Scientist: The target is a bacterial type II toxin-antitoxin system toxin of the RelE/ParE family.

Target sequence: MENLRLTKQALGQLKKLNKSDKNTAKNIKSVLLSLNSGNITGEVLQGYSSFFKIRIGKFRLIHTTIDGILIVAIIEKRETVYKTFKHLVKNSDFLNL

Starting nanobody, numbered sequentially along the chain: QVQLVETGGGLVQTGGSLRLSCKASGRTSNIAIMGWFRQAPGKERDFVAKITWREGIITYADSVKGRFTISRDNASNMVYLLMNNLKPEDTAVYYCAALVLEYETPLVFEIITYWGQGTQVTVSS

Folding the sequences together gives this model.
Amino acid sequence: MENLRLTKQALGQLKKLNKSDKNTAKNIKSVLLSLNSGNITGEVLQGYSSFFKIRIGKFRLIHTTIDGILIVAIIEKRETVYKTFKHLVKNSDFLNL
Amino acid sequence: QVQLVETGGGLVQTGGSLRLSCKASGRTSNIAIMGWFRQAPGKERDFVAKITWREGIITYADSVKGRFTISRDNASNMVYLLMNNLKPEDTAVYYCAALVLEYETPLVFEIITYWGQGTQVTVSS
């Protein structure tokens, strides 16, 4: 519940969308609430069994749990989310398993 | 912000045992995972073992299951790797690593990995 945390990247995207695409921002916030309450879980990301993806219109939300902490790691456009994710996991060999 | 120092490396015969230790110091309160990696000459760095700091959930690489044991002592900020039944293939520099959630606010953070300097383990025939 209060365990859900956002990376700097994820919060930055949400802030940007609050200005430029309020409907998408509203949908993302609804997903965050549902995720935090345990009502939804994303699809497992192929090759990365600890990461999950949720589709939100043109955007993707990637989440994981690290040491009992629910983390929204990435909020990004469909077209660039994989590249952003690869940069995240490249910088932490613990996540590239 | 986090410093990691490994000890316990050395030369050992095939079938022998070694225990590696790693002390974390600095801003350690947000360590989420600690673990061990190794790098043999001419190879990329390989995962060995990890333990989630508070939950204690352990993962091993297949190549070391049943032979290596990771453990931690939260109070002293130590992680250990007990290596039994060592083989020449285990020869490598072993690195301690820590995944840290570095918070800017209570809800917003960066994921950062810190590395030790490494300790040599050599397993002779």

Colleague: All structures and effects here come from computed predictions, and none is measured.

Scientist: What does T113E do? The binder's Thr113, in CDR3, only grazes the target's Asn91, Ser92 and Phe94.

Colleague: It is predicted to boost binding and becomes the incumbent. Glu113 packs against the target's Ser92 and Phe94, and hydrogen-bonds to Ser92 and the backbone of Asp93 and Phe94. Its longer polar reach probably outweighs both Asp93's nearby negative charge and the loss of a hydrogen bond from the binder's Lys50 to Phe94.

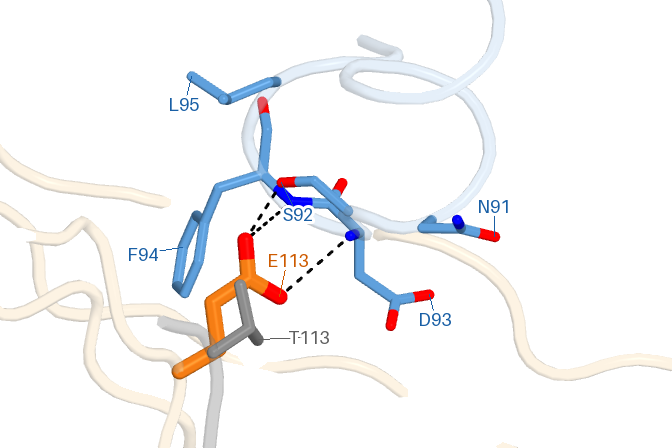
T113E near the target's Asn91 to Leu95, with the old side chain gray, the new one orange and target residues blue. Throughout, dashed lines are the polar contacts of just the one model drawn; the text counts only contacts that most of the models share.

Scientist: And L99A? Leu99 in CDR3 rests against the target's Phe94 and Leu95.

Colleague: Predicted affinity decreases, so leucine stays. Ala99 reaches only Phe94, and the binder's Leu101 loses the target's Ile71. Alanine is probably too short to fill this hydrophobic patch.

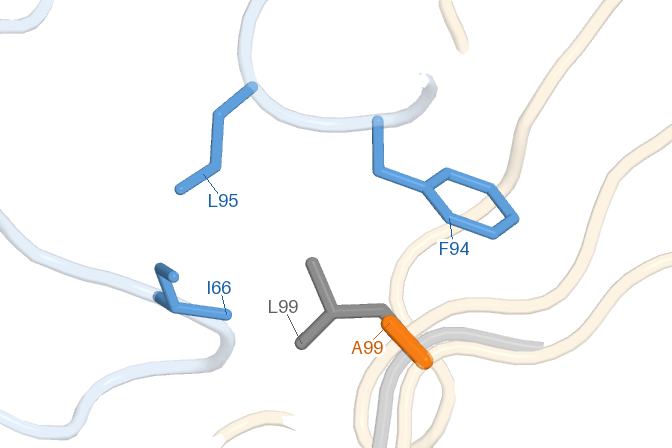
L99A with the target's Ile66, Phe94 and Leu95.

Scientist: What about Y103H, where CDR3's Tyr103 packs against the target's Arg5?

Colleague: The predicted effect is neutral, and the incumbent stands. His103 hydrogen-bonds to Arg5, but the backbone bond between the binder's Leu107 and the target's Leu6 disappears. Gain and loss may cancel.

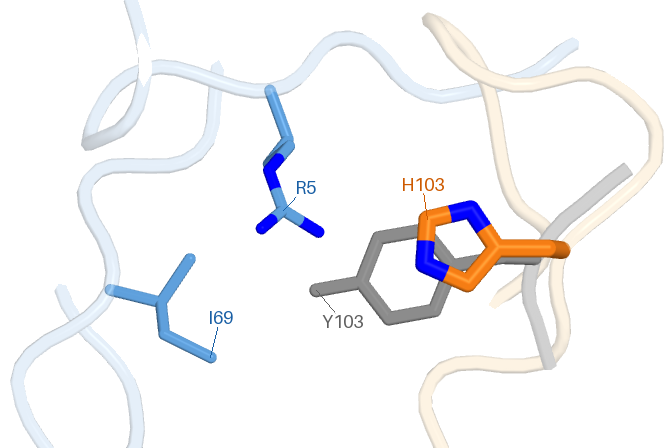
Y103H with the target's Arg5 and Ile69.

Scientist: Trp53 in CDR2 makes a backbone hydrogen bond to the target's Asp67. How does W53Y fare?

Colleague: It is predicted to diminish binding and is dropped. Tyr53 loses that bond and hardly meets Asp67. Since the bond comes from the backbone, tryptophan may help by positioning the loop.

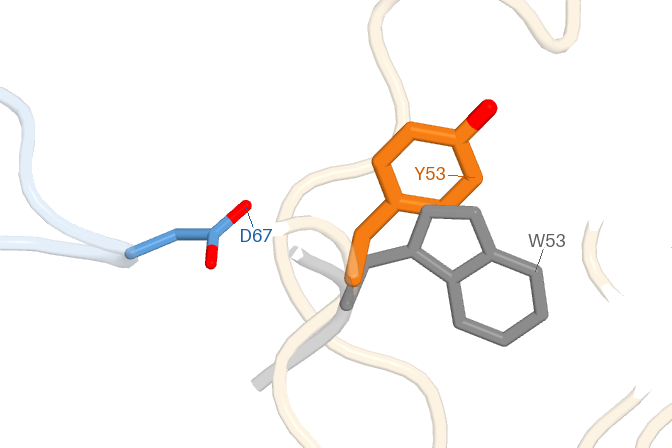
W53Y beside the target's Asp67.

Scientist: What if L99M replaces the leucine lying against the target's Phe94 and Leu95?

Colleague: Predicted affinity holds steady, so the incumbent remains. Met99 keeps both contacts and adds the target's Ile66, while the binder's Leu101 loses Ile71. A flexible hydrophobic chain of similar size seems an even trade.

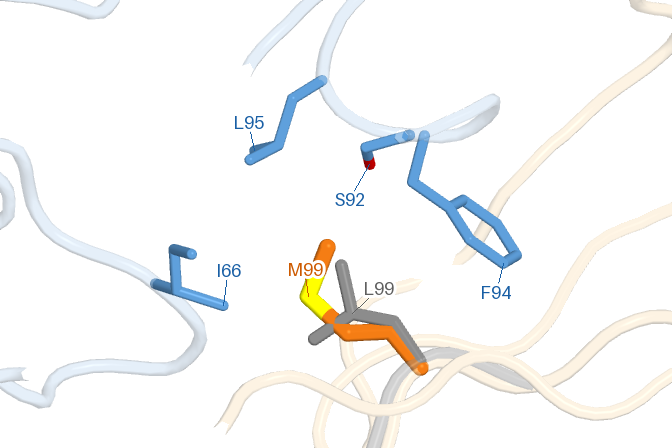
L99M among the target's Ile66, Ser92, Phe94 and Leu95.

Scientist: Consider I33P+E55L+L99W. Ile33 in CDR1 touches the target's Ile66 and Phe94, Glu55 in CDR2 hydrogen-bonds with Asp67 and Gly68, and Leu99 covers Phe94 and Leu95.

Colleague: The predicted effect is strongly negative, and the variant is discarded. No reliable binding arrangement emerges. Proline could distort CDR1, leucine cannot form side-chain hydrogen bonds, and tryptophan could crowd the patch, but their effects cannot be separated.

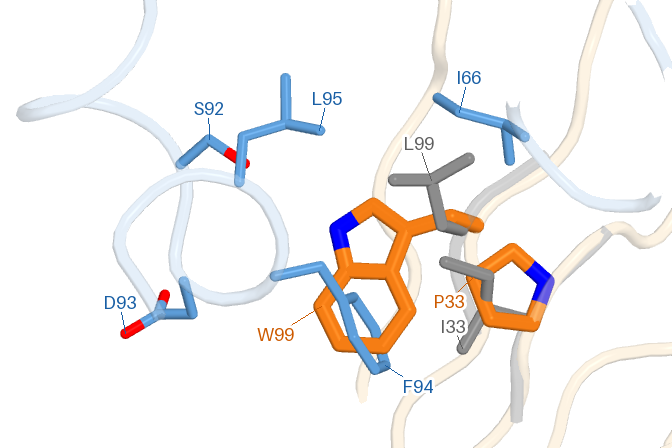
L99W and I33P laid onto the incumbent's pose, near the target's Ile66 and Ser92 to Leu95.

Scientist: How about F109D? Phe109 in CDR3 lies against the target's Arg5, Leu6, Thr7 and Ile71, with backbone bonds to Leu6 and Lys8.

Colleague: Predicted affinity is about the same, and the incumbent stays. Asp109 merely brushes Lys8, and the binder's Glu104 loses its packing and salt bridge with that lysine, though Leu101 gains the target's Ile66. The contacts don't explain why so much loss costs so little.

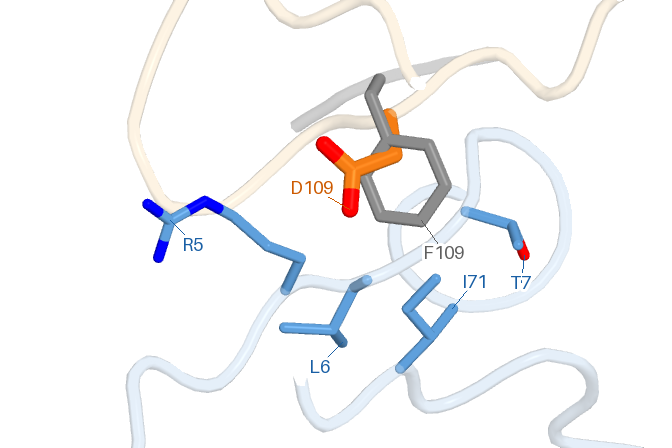
F109D with the target's Arg5, Leu6, Thr7 and Ile71.

Scientist: And R54P? Arg54 in CDR2 holds the target's Asp67 through a salt bridge and a backbone hydrogen bond.

Colleague: Predicted affinity decreases sharply, so arginine stays. Pro54 only packs against Asp67. The binder's Thr52 loses its contact with Asp67, Glu55 its backbone bond to it, and Ile33 its contact with Ile66. Proline has neither a charge nor a backbone NH, and probably reshapes the loop too.

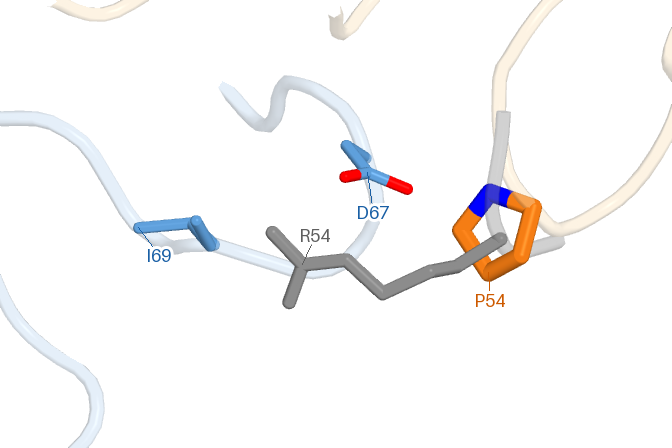
R54P near the target's Asp67 and Ile69.

Scientist: Does L99I matter, with Leu99 sitting on the target's Phe94 and Leu95?

Colleague: The predicted effect is negative, and leucine is retained. Ile99 keeps both contacts, but the binder's Glu113 loses its bonds to the backbone of Asp93 and Phe94. Branching close to the backbone may shift that target loop, suggesting that shape matters alongside hydrophobicity.

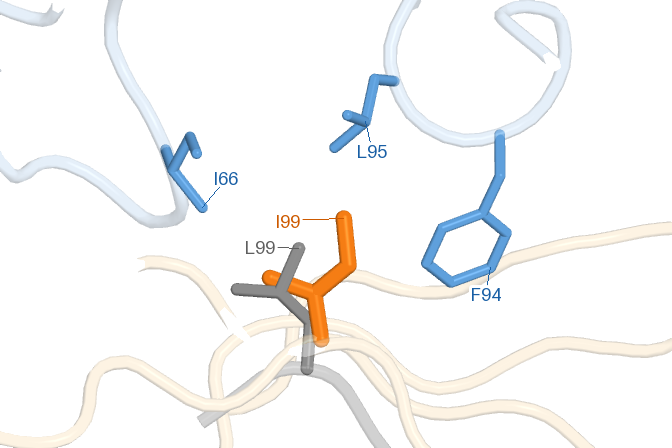
L99I with the target's Ile66, Phe94 and Leu95.

Scientist: What of E104I+L107I+I112K, all in CDR3? Glu104 packs and forms a salt bridge with the target's Lys8, Leu107 bonds to Leu6 backbone to backbone, and Ile112 has no stable target contact.

Colleague: Together they are predicted to boost binding, and all are carried into the new incumbent. Ile104 still packs against Lys8, without the salt bridge. Ile107 keeps the backbone bond and adds packing on Arg5, while Lys112 makes no lasting contact. Nonpolar contact with the long arginine and lysine side chains may help, but no single mutation can be credited.

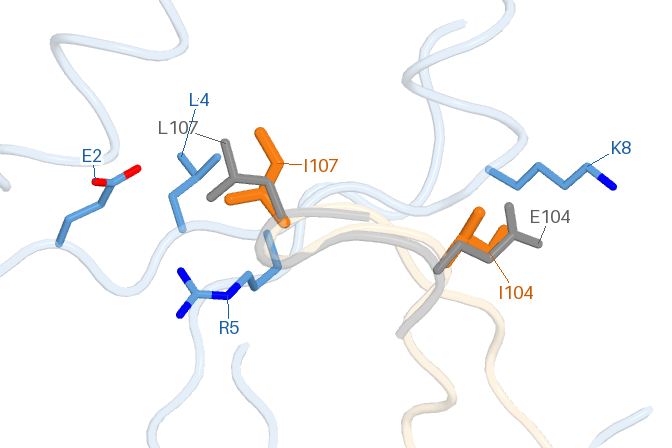
L107I and E104I near the target's Glu2, Leu4, Arg5 and Lys8.

Scientist: Take G35I+Y103I+F109P. Gly35 in CDR1 skims the target's Phe94, Tyr103 leans on Arg5, and Phe109 lines the Arg5 to Lys8 stretch and Ile71.

Colleague: This variant is predicted to diminish binding greatly and is set aside. Its placement is too uncertain to read contacts. Proline could break backbone pairing, or isoleucine could crowd the space at Gly35, but the cause is unresolved.

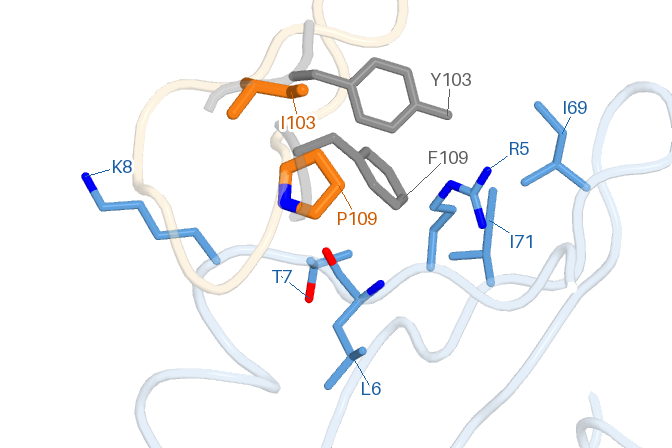
F109P and Y103I laid onto the incumbent's pose, beside the target's Arg5 to Lys8, Ile69 and Ile71.

Scientist: And I107F? Ile107 touches the target's Arg5 and pairs with the backbone of Leu6.

Colleague: There is no clear predicted change, so isoleucine stays. Phe107 preserves both interactions, and the larger ring apparently finds nothing more to grip.

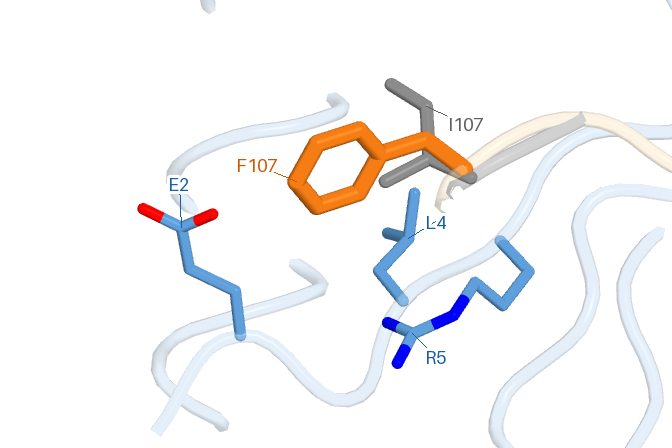
I107F with the target's Glu2, Leu4 and Arg5.

Scientist: What happens with R54Q+A98E+E113I? Arg54 packs and backbone-bonds to the target's Asp67, Ala98 in CDR3 scarcely touches Phe94, and Glu113 hydrogen-bonds along Ser92 to Phe94.

Colleague: Predicted affinity decreases steeply, and none is kept. Gln54 retains those contacts, and Glu98 still only grazes Phe94. Ile113 packs but loses the hydrogen bonds, although the binder's Lys50 regains its bond to Phe94. The lost polar anchor or a new charge near Phe94 could be responsible, but neither is isolated.

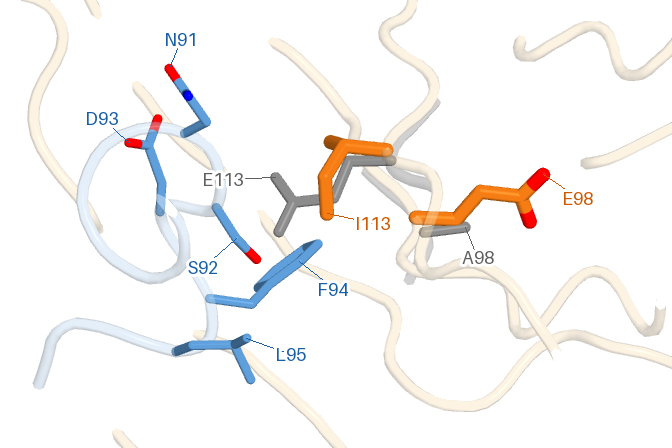
E113I and A98E beside the target's Asn91 to Leu95.

Scientist: How does L99R do, in place of the leucine against the target's Phe94 and Leu95?

Colleague: Its predicted effect is severely negative, so the incumbent stands. No dependable pose is found. Burying a long, charged side chain among hydrophobic residues is probably too costly.

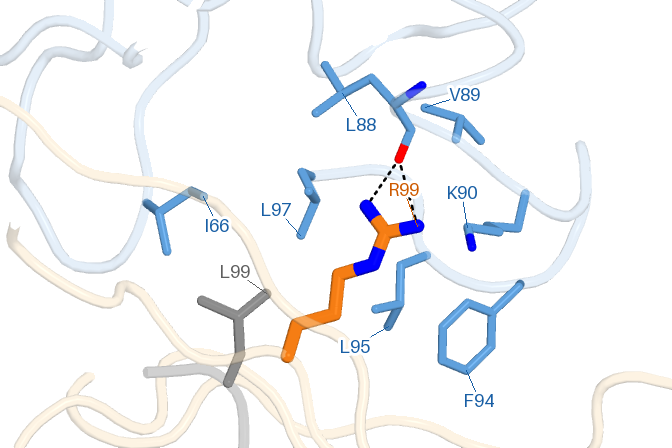
L99R with the target's Ile66, Leu88 to Lys90, Phe94, Leu95 and Leu97.

Scientist: And I104L, where Ile104 rests on the target's Lys8?

Colleague: Predicted binding is essentially unaltered, and isoleucine remains. Leu104 makes the same contact, so this site seems indifferent to where the side chain branches.

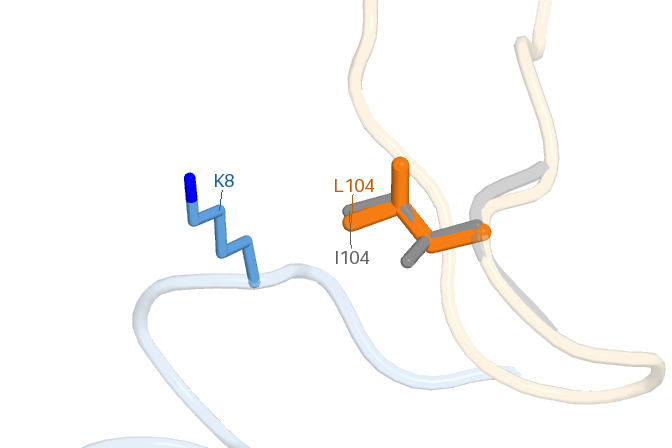
I104L beside the target's Lys8.

Scientist: What does F109L do? Phe109 packs against the target's Arg5, Leu6, Thr7 and Ile71, and backbone-bonds to Leu6 and Lys8.

Colleague: Predicted affinity increases greatly, making this the incumbent. Leu109 keeps the backbone bonds and the packing on Arg5 and Ile71. The binder's Leu99 gains the target's Ile66 and Leu101 gains Ile69, though Ile107 loses Arg5. A smaller side chain may let CDR3 settle closer. Aspartate is smaller too, but lacks leucine's hydrophobic packing and loses the backbone bonds.

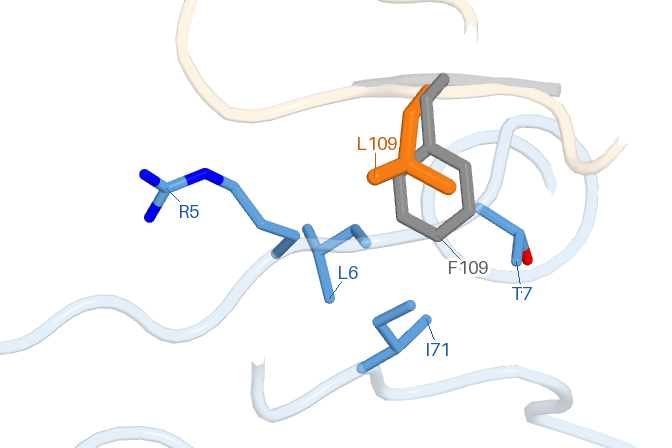
F109L with the target's Arg5, Leu6, Thr7 and Ile71.

Scientist: What about I107V, now that Ile107 only pairs with the target's Leu6 backbone?

Colleague: The predicted effect is negligible, and the incumbent is unchanged. Val107 keeps that bond. As with phenylalanine, the backbone seems to matter more here than side-chain size.

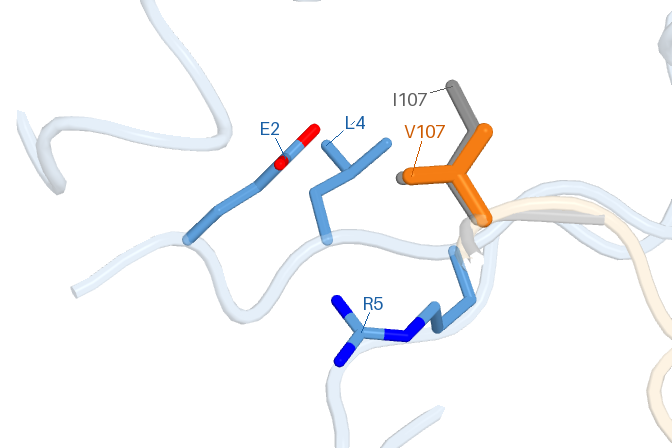
I107V near the target's Glu2, Leu4 and Arg5.

Scientist: Glu113 hydrogen-bonds to the target's Ser92 and the backbone of Asp93 and Phe94, close to Asp93's like charge. What follows from E113Q?

Colleague: Predicted affinity stays level, so glutamate remains. Gln113 keeps the bonds to the backbone and removes the charge conflict, but loses the Ser92 bond. The binder's Arg45 loses its salt bridge to Asp93, while Leu109 gains the target's Thr7. Polar reach probably matters more than charge.

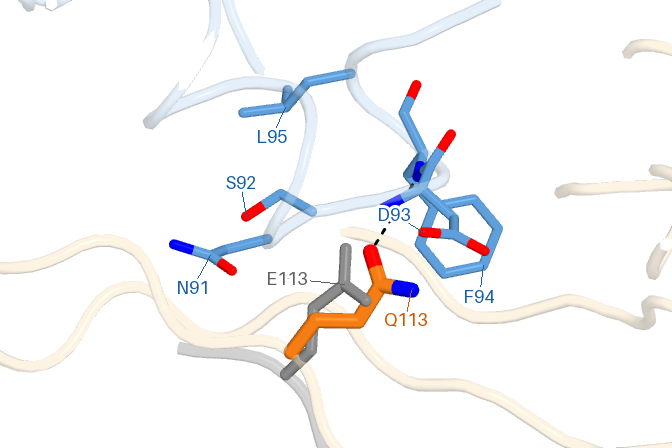
E113Q with the target's Asn91 to Leu95.

Scientist: And A32G? Ala32 in CDR1 makes only glancing contact with the target's Ile66 and Asp67.

Colleague: It leaves predicted binding much as it was and is not adopted. Gly32 is equally peripheral, although the binder's Leu101 picks up Ile66. The methyl group apparently contributes little.

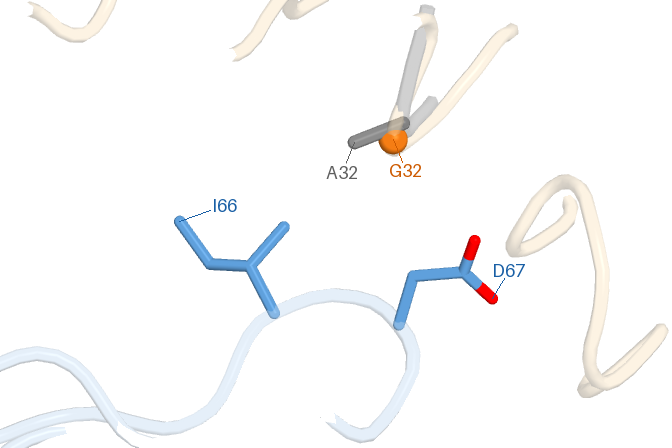
A32G near the target's Ile66 and Asp67.

Scientist: Which design comes out best overall?

Colleague: The one carrying E104I+L107I+F109L+I112K+T113E. It has a confidently modelled interface and is predicted to bind far better than the start.

Its sequence: QVQLVETGGGLVQTGGSLRLSCKASGRTSNIAIMGWFRQAPGKERDFVAKITWREGIITYADSVKGRFTISRDNASNMVYLLMNNLKPEDTAVYYCAALVLEYITPIVLEIKEYWGQGTQVTVSS

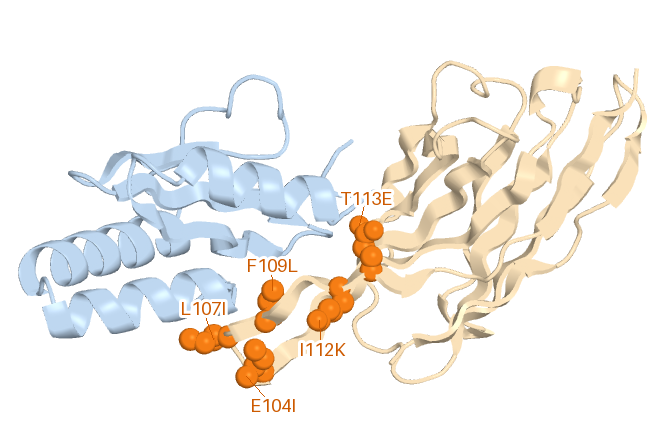
The final complex, with the target pale blue, the binder pale orange and side chains that differ from the start as orange spheres.

Scientist: So what does this target want from a binder?

Colleague: The predictions favor hydrophobic cover for the target's Ile66, Ile69, Ile71, Phe94, Leu95 and Leu97, supplied by the binder's Ile33, Leu99, Leu101 and Leu109 and the framework's Phe37 and Phe47. Binder position 99 suits leucine or methionine, and 109 does best with leucine among the residues tried. Positions 107 and 109 pair with the target's backbone at Leu6 and Lys8, while 104 and 107 accept more than one hydrophobic side chain.

Around that patch, they favor glutamate or glutamine at binder position 113 to hydrogen-bond with the target's Ser92 to Phe94 loop, and Trp53 and Arg54 in the CDR2 loop that grips the target's Asp67. They disfavor proline at 54, tyrosine at 53, and a tiny, beta-branched or positively charged residue at 99. Prolines at 33 and 109 are suspect too, though each appears only alongside other mutations.